# Designing a minibinder for a putative head-tail connector protein

The starting design is a helical minibinder of 92 residues, set against a putative head-tail connector protein.

Target: MTSEQKKALLVTVKNHLRVTWDEEDEDLISMIDRAIAYFKSVTGADLDFTVEGQARQLLLERCRYVYNRSTEEFENNFRHEIINLQFRVAIDERRERLGKT

Starting design: DLFKEFVDLMYRIVSKSGRVEKEVIAQVVKNLFKNADPFDDLDANSEKVIKSAFKKLDEDSLDELRSFLKKHMDDEDADILLEILKEKLEED

In silico complex, binder last:
Amino acid sequence: MTSEQKKALLVTVKNHLRVTWDEEDEDLISMIDRAIAYFKSVTGADLDFTVEGQARQLLLERCRYVYNRSTEEFENNFRHEIINLQFRVAIDERRERLGKT
Amino acid sequence: DLFKEFVDLMYRIVSKSGRVEKEVIAQVVKNLFKNADPFDDLDANSEKVIKSAFKKLDEDSLDELRSFLKKHMDDEDADILLEILKEKLEED
């Protein structure tokens, strides 16, 4: 992820959290990095959060739950969405390999 | 609950080949979901039983797996995921 892409994602996350001040930017960037690492841990893949889709929506909700100190509730509330993302990742990786042949 | 349903189905299939605890099956399903080695951190006996079950997968069990997947995704995606599961669980 480029520096410009991370800046754009920070703006998106701030809008999602309704944060209009800049004083938390370093902390929010760290939170975003940890959320990205979380989704790599649960899917086994590096996801593209710069495009609209399931992964981006889940990242925004993960950040909101972490920011509001509700981290433990995220997995319970989004269990189906996380599993669907996991399935999508596996299927898309196989389709890419097939398309290359 | 999608996870629980998949674990229950896998447990029933594997039980045809030998005794494996349901919690071990749950771990295999978790590994599959995160696109990891399904047998990561499993004991060798459980791995052997599960591989045997999927090497000898009967038509009824295959049909159950296919039907389960088709409830949650379109037919093409279900066929792709079924091939992924068979490959990962049959192979050494």

The binder lies mainly along one target helix. Its L2, F33, M73 and L81 gather around target F87, while its fifth helix runs past target I91 and the arginines R88, R94 and R95. All structures here are computed, as is every judgment that a swap strengthens, weakens or preserves binding.

Each variant swaps binder residues in the working design, the best so far, and is compared with it.

## 1. K55→R + I84→A

Binder K55 has no steady target contact, while I84 packs against target A90 and R94. What follows from arginine at the first and alanine at the second?

Result: The variant is a far poorer predicted binder, with no reliable pose. Shrinking I84 may remove useful packing, but the two effects cannot be separated.

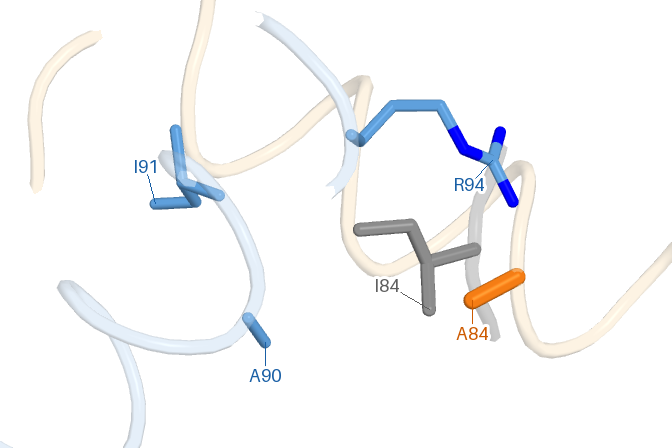
I84→A, overlaid on the working design's pose, near target A90, I91 and R94 (old side chain gray, new orange, target blue). Dashes in these pictures mark polar contacts in a single prediction; the discussion ignores those that don't recur across predictions.

## 2. I80→L

Binder I80 rests against target I91, R94 and R95. How does its isomer leucine compare?

Result: Predicted binding is about unchanged. L80 still touches both arginines but leaves target I91, suggesting that isoleucine's exact shape matters little.

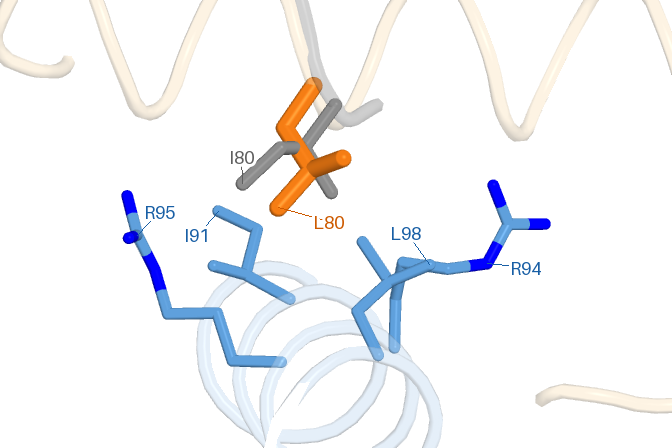
I80→L with target I91, R94 and R95.

## 3. D77→H

Binder D77 forms salt bridges with target R88 and R95 and touches I91. What does histidine do here?

Result: This is a much poorer predicted binder, and it finds no convincing pose. A bulkier, mostly neutral ring probably cannot replace a carboxylate between two arginines.

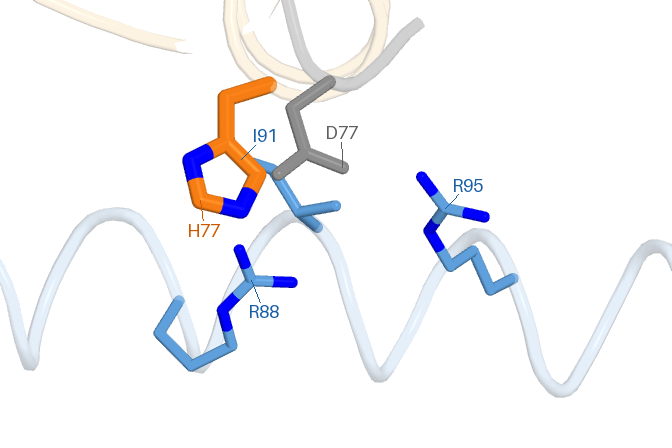
D77→H, overlaid on the working design's pose, near target R88, I91 and R95.

## 4. I80→D

Binder I80 lies against target I91, R94 and R95. What happens when it becomes an acid?

Result: The variant is a far better predicted binder and becomes the working design. D80 keeps the I91 contact and forms salt bridges with both arginines, although binder E76 loses its bridge to target R95. Charge pairing seems to supply what neither isoleucine nor leucine could.

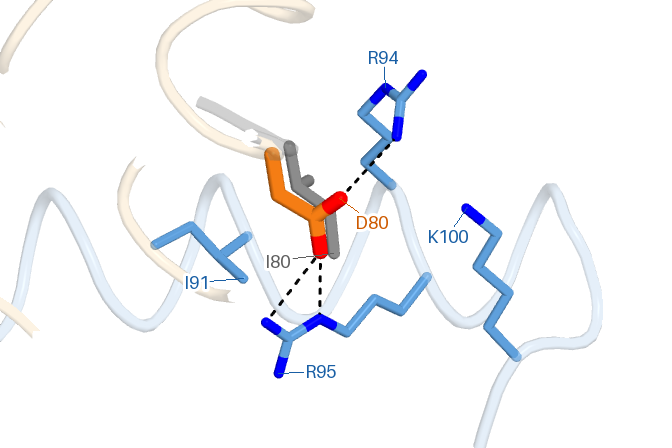
I80→D with target I91, R94 and R95.

## 5. E76→D + D80→I

Binder E76 leans on target R95, and D80 pairs with target R94 and R95. What if the first is shortened and the second returns to isoleucine?

Result: We get a poorer predicted binder. D76 only grazes R95, and I80 packs without salt bridges. Losing those bridges is the likely cost, though E76→D may contribute.

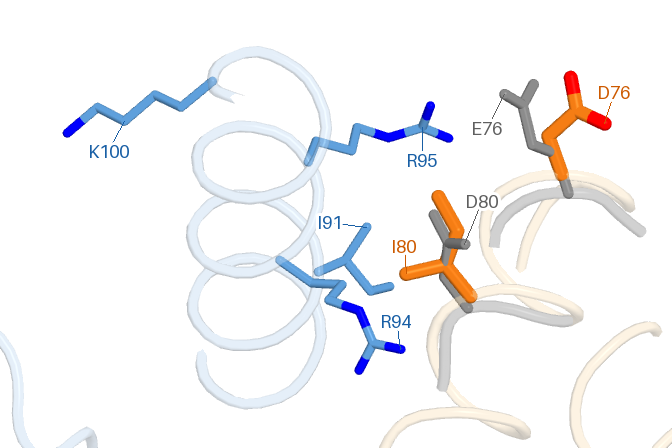
D80→I and E76→D with target I91, R94 and R95.

## 6. F33→M + E76→D

Binder F33 sits against target I83 and F87, and E76 against target R95. How do a flexible methionine and a shorter acid fare together?

Result: The pair makes a far poorer predicted binder, without a dependable pose. Methionine may fill the hydrophobic site less well, but neither swap is tested alone.

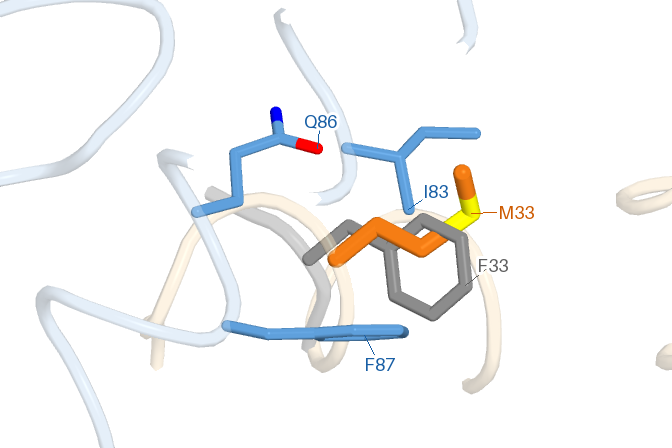
F33→M, overlaid on the working design's pose, near target I83, Q86 and F87.

## 7. E83→S

Binder E83 packs against target R94. What comes of a small, neutral serine?

Result: The variant is a much poorer predicted binder, and its placement is uncertain. Glutamate's length or its charge near the arginine may matter, even without a salt bridge.

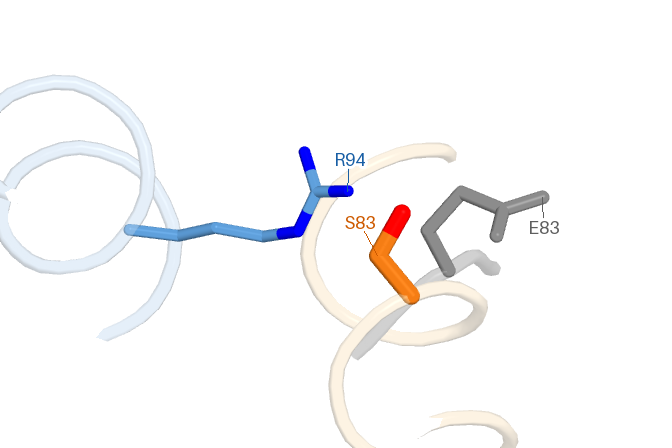
E83→S, overlaid on the working design's pose, near target R94.

## 8. L2→Y + F33→D

Binder L2 and F33 both contact target I83 and F87. How does this patch respond to tyrosine and aspartate?

Result: A far poorer predicted binder emerges. Y2 keeps both contacts, whereas D33 leaves them and merely brushes target V42 and Q86. A charge on this hydrophobic patch is the likelier culprit, though the swaps come together.

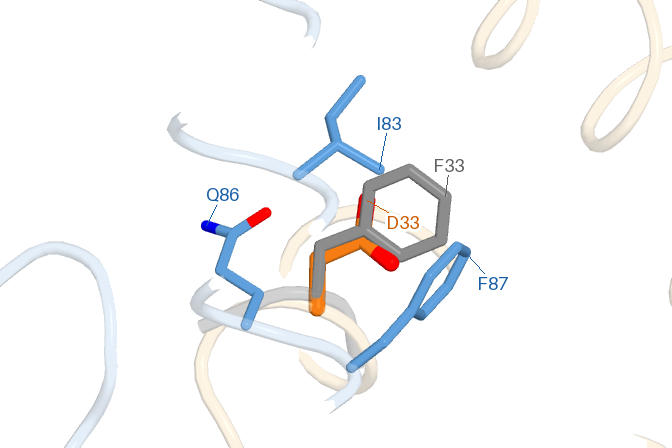
F33→D with target I83, Q86 and F87.

## 9. K34→L

Binder K34 packs against target V42, and its backbone hydrogen-bonds to that of target G44. What does leucine change?

Result: This variant is a much poorer predicted binder and has no trustworthy pose. Leucine could in principle make both contacts, so they do not explain the drop.

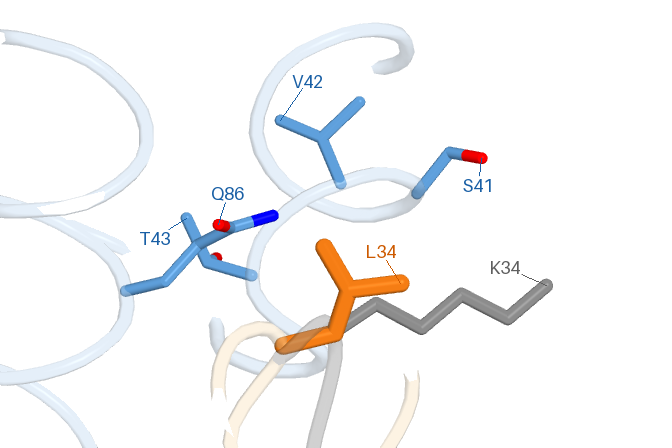
K34→L, overlaid on the working design's pose, near target S41, V42, T43 and Q86.

## 10. E83→N

We return to binder E83, against target R94. How does asparagine, larger than serine, perform?

Result: It too gives a far poorer predicted binder with no reliable pose. Both replacements are shorter and uncharged, so reach, charge or glutamate's stronger helix preference could be responsible.

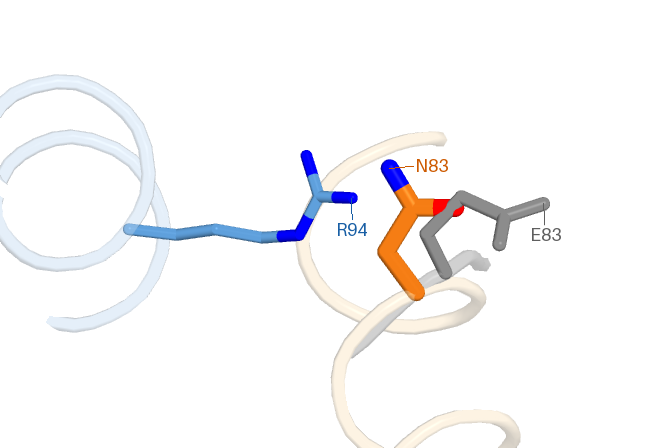
E83→N, overlaid on the working design's pose, near target R94.

## 11. D77→N

Binder D77 pairs with target R88 and R95 and touches I91. What happens with the same shape but no charge?

Result: The amide makes a far poorer predicted binder. N77 keeps the I91 contact and hydrogen-bonds to R95, but both salt bridges vanish. Taken with histidine, this points to the negative charge as the key feature.

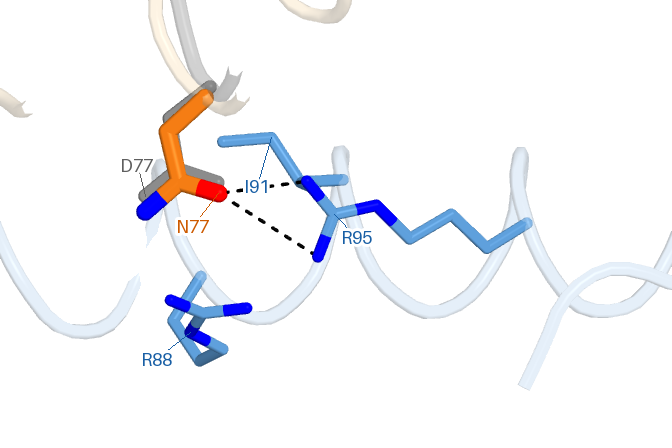
D77→N with target R88, I91 and R95.

## 12. S46→L + L69→Y

Neither binder S46 nor L69 touches the target steadily. What do larger side chains do there?

Result: The variant is a better predicted binder, and both swaps enter the working design. L46 makes no steady contact, and Y69 just reaches target F87. Such slight contact hardly explains the gain; either swap might act through the binder's own fold.

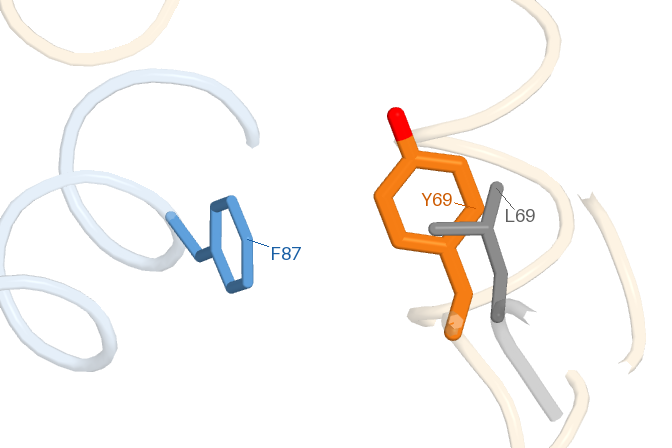
L69→Y with target F87.

## 13. E87→D

Binder E87 forms salt bridges with target R94 and R97. Does the acid's length matter?

Result: It is a comparable predicted binder and is not kept. D87 has no steady target contact, so these bridges appear to add little.

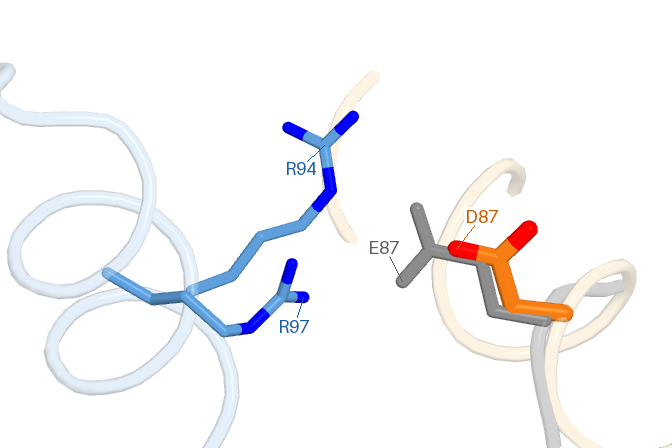
E87→D with target R94 and R97.

## 14. F33→L

Binder F33 lies against target I83 and F87. What is the effect of trading its ring for leucine?

Result: Predicted binding holds roughly level, and the working design keeps F33. L33 retains both contacts and adds target Q86, so a suitably shaped hydrophobic side chain seems sufficient.

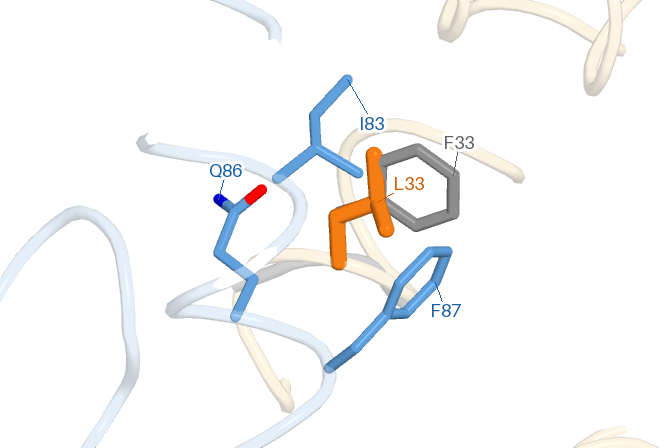
F33→L with target I83, Q86 and F87.

## 15. L81→M + I84→K

Binder L81 contacts target F87 and I91, while I84 contacts target A90, I91 and R94. How do methionine and lysine suit these sites?

Result: Together they give a much poorer predicted binder, lacking a credible pose. Lysine puts a positive charge by a hydrophobic patch and an arginine, a plausible cause, though methionine may share responsibility.

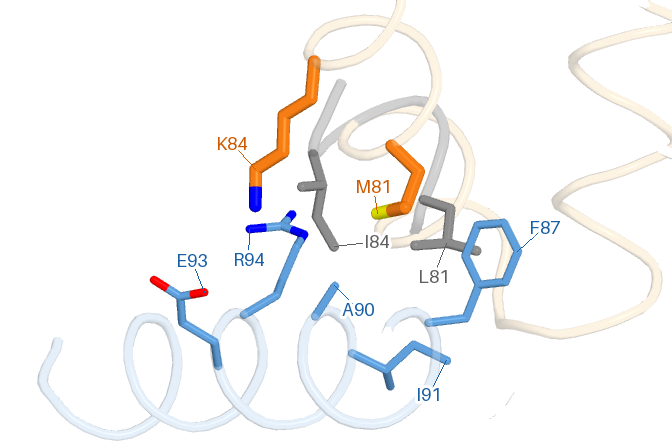
L81→M and I84→K with target F87, A90, I91 and R94.

## 16. D77→N + E87→K

Binder D77 bridges to target R88 and R95, and E87 to target R94 and R97. What if one acid is neutralized and the other's charge reversed?

Result: The variant is a far poorer predicted binder, with no settled pose. D77→N alone already caused a large drop, so any repulsion from K87 remains conjecture.

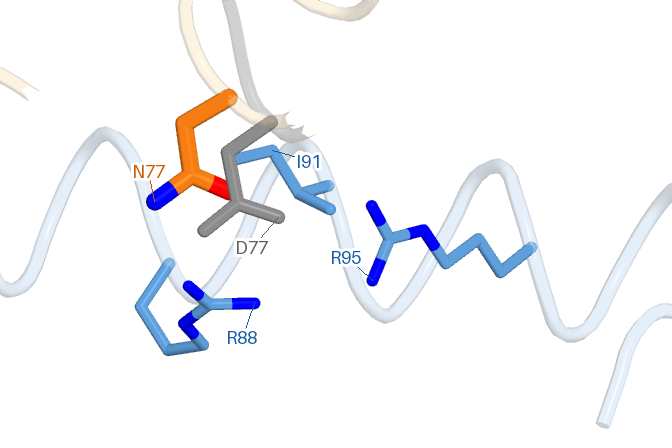
D77→N, overlaid on the working design's pose, near target R88, I91 and R95.

## 17. H72→E

Binder H72 makes only glancing contact with target H80. What does glutamate do in its place?

Result: It yields a better predicted binder and joins the working design. E72 packs against target H80 and hydrogen-bonds to target H80 and N84. Its flexible carboxylate probably reaches polar partners that the ring could not engage.

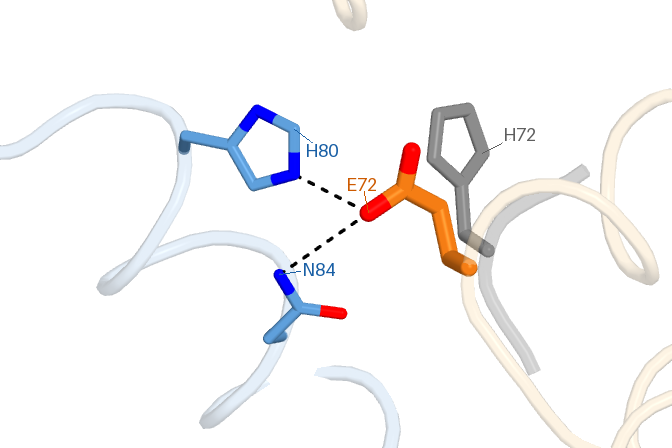
H72→E with target H80 and N84.

## What this target wants

The best design is variant 17, carrying S46→L + L69→Y + H72→E + I80→D. It is a far better predicted binder than the start, with a confidently modelled interface.

Final design: DLFKEFVDLMYRIVSKSGRVEKEVIAQVVKNLFKNADPFDDLDANLEKVIKSAFKKLDEDSLDELRSFYKKEMDDEDADDLLEILKEKLEED

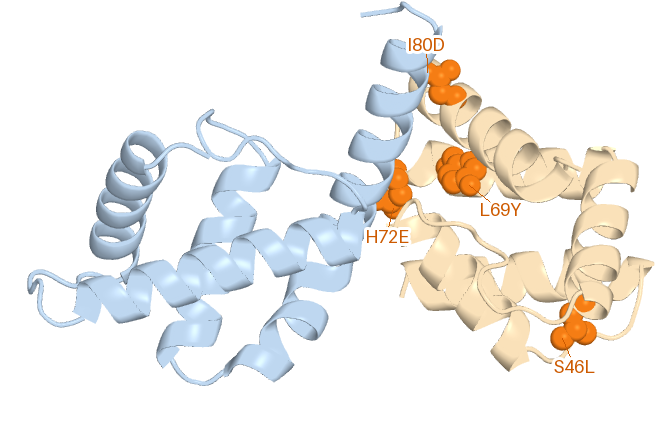
The whole final complex, with the target pale blue, the binder pale orange and side chains that differ from the start as orange spheres.

The predictions favor acids facing target R88, R94 and R95, above all aspartates at binder positions 77 and 80. They also favor glutamate at binder 83, beside target R94, and at binder 72, facing target H80 and N84. Binder 87 tolerates either acid.

Between these polar sites, target I83, F87, A90 and I91 meet hydrophobic side chains. Phenylalanine or leucine serves at binder 33, while binder L2, F68, Y69, M73, L81 and I84 complete the packing, though none of these is tested singly. Binder L46 and Y69 are favored as a pair, and K34 is worth keeping beside target V42 and G44.

The predictions argue against neutralizing binder D77 or E83 and, less certainly, against shrinking binder I84 or placing charges on the hydrophobic patch.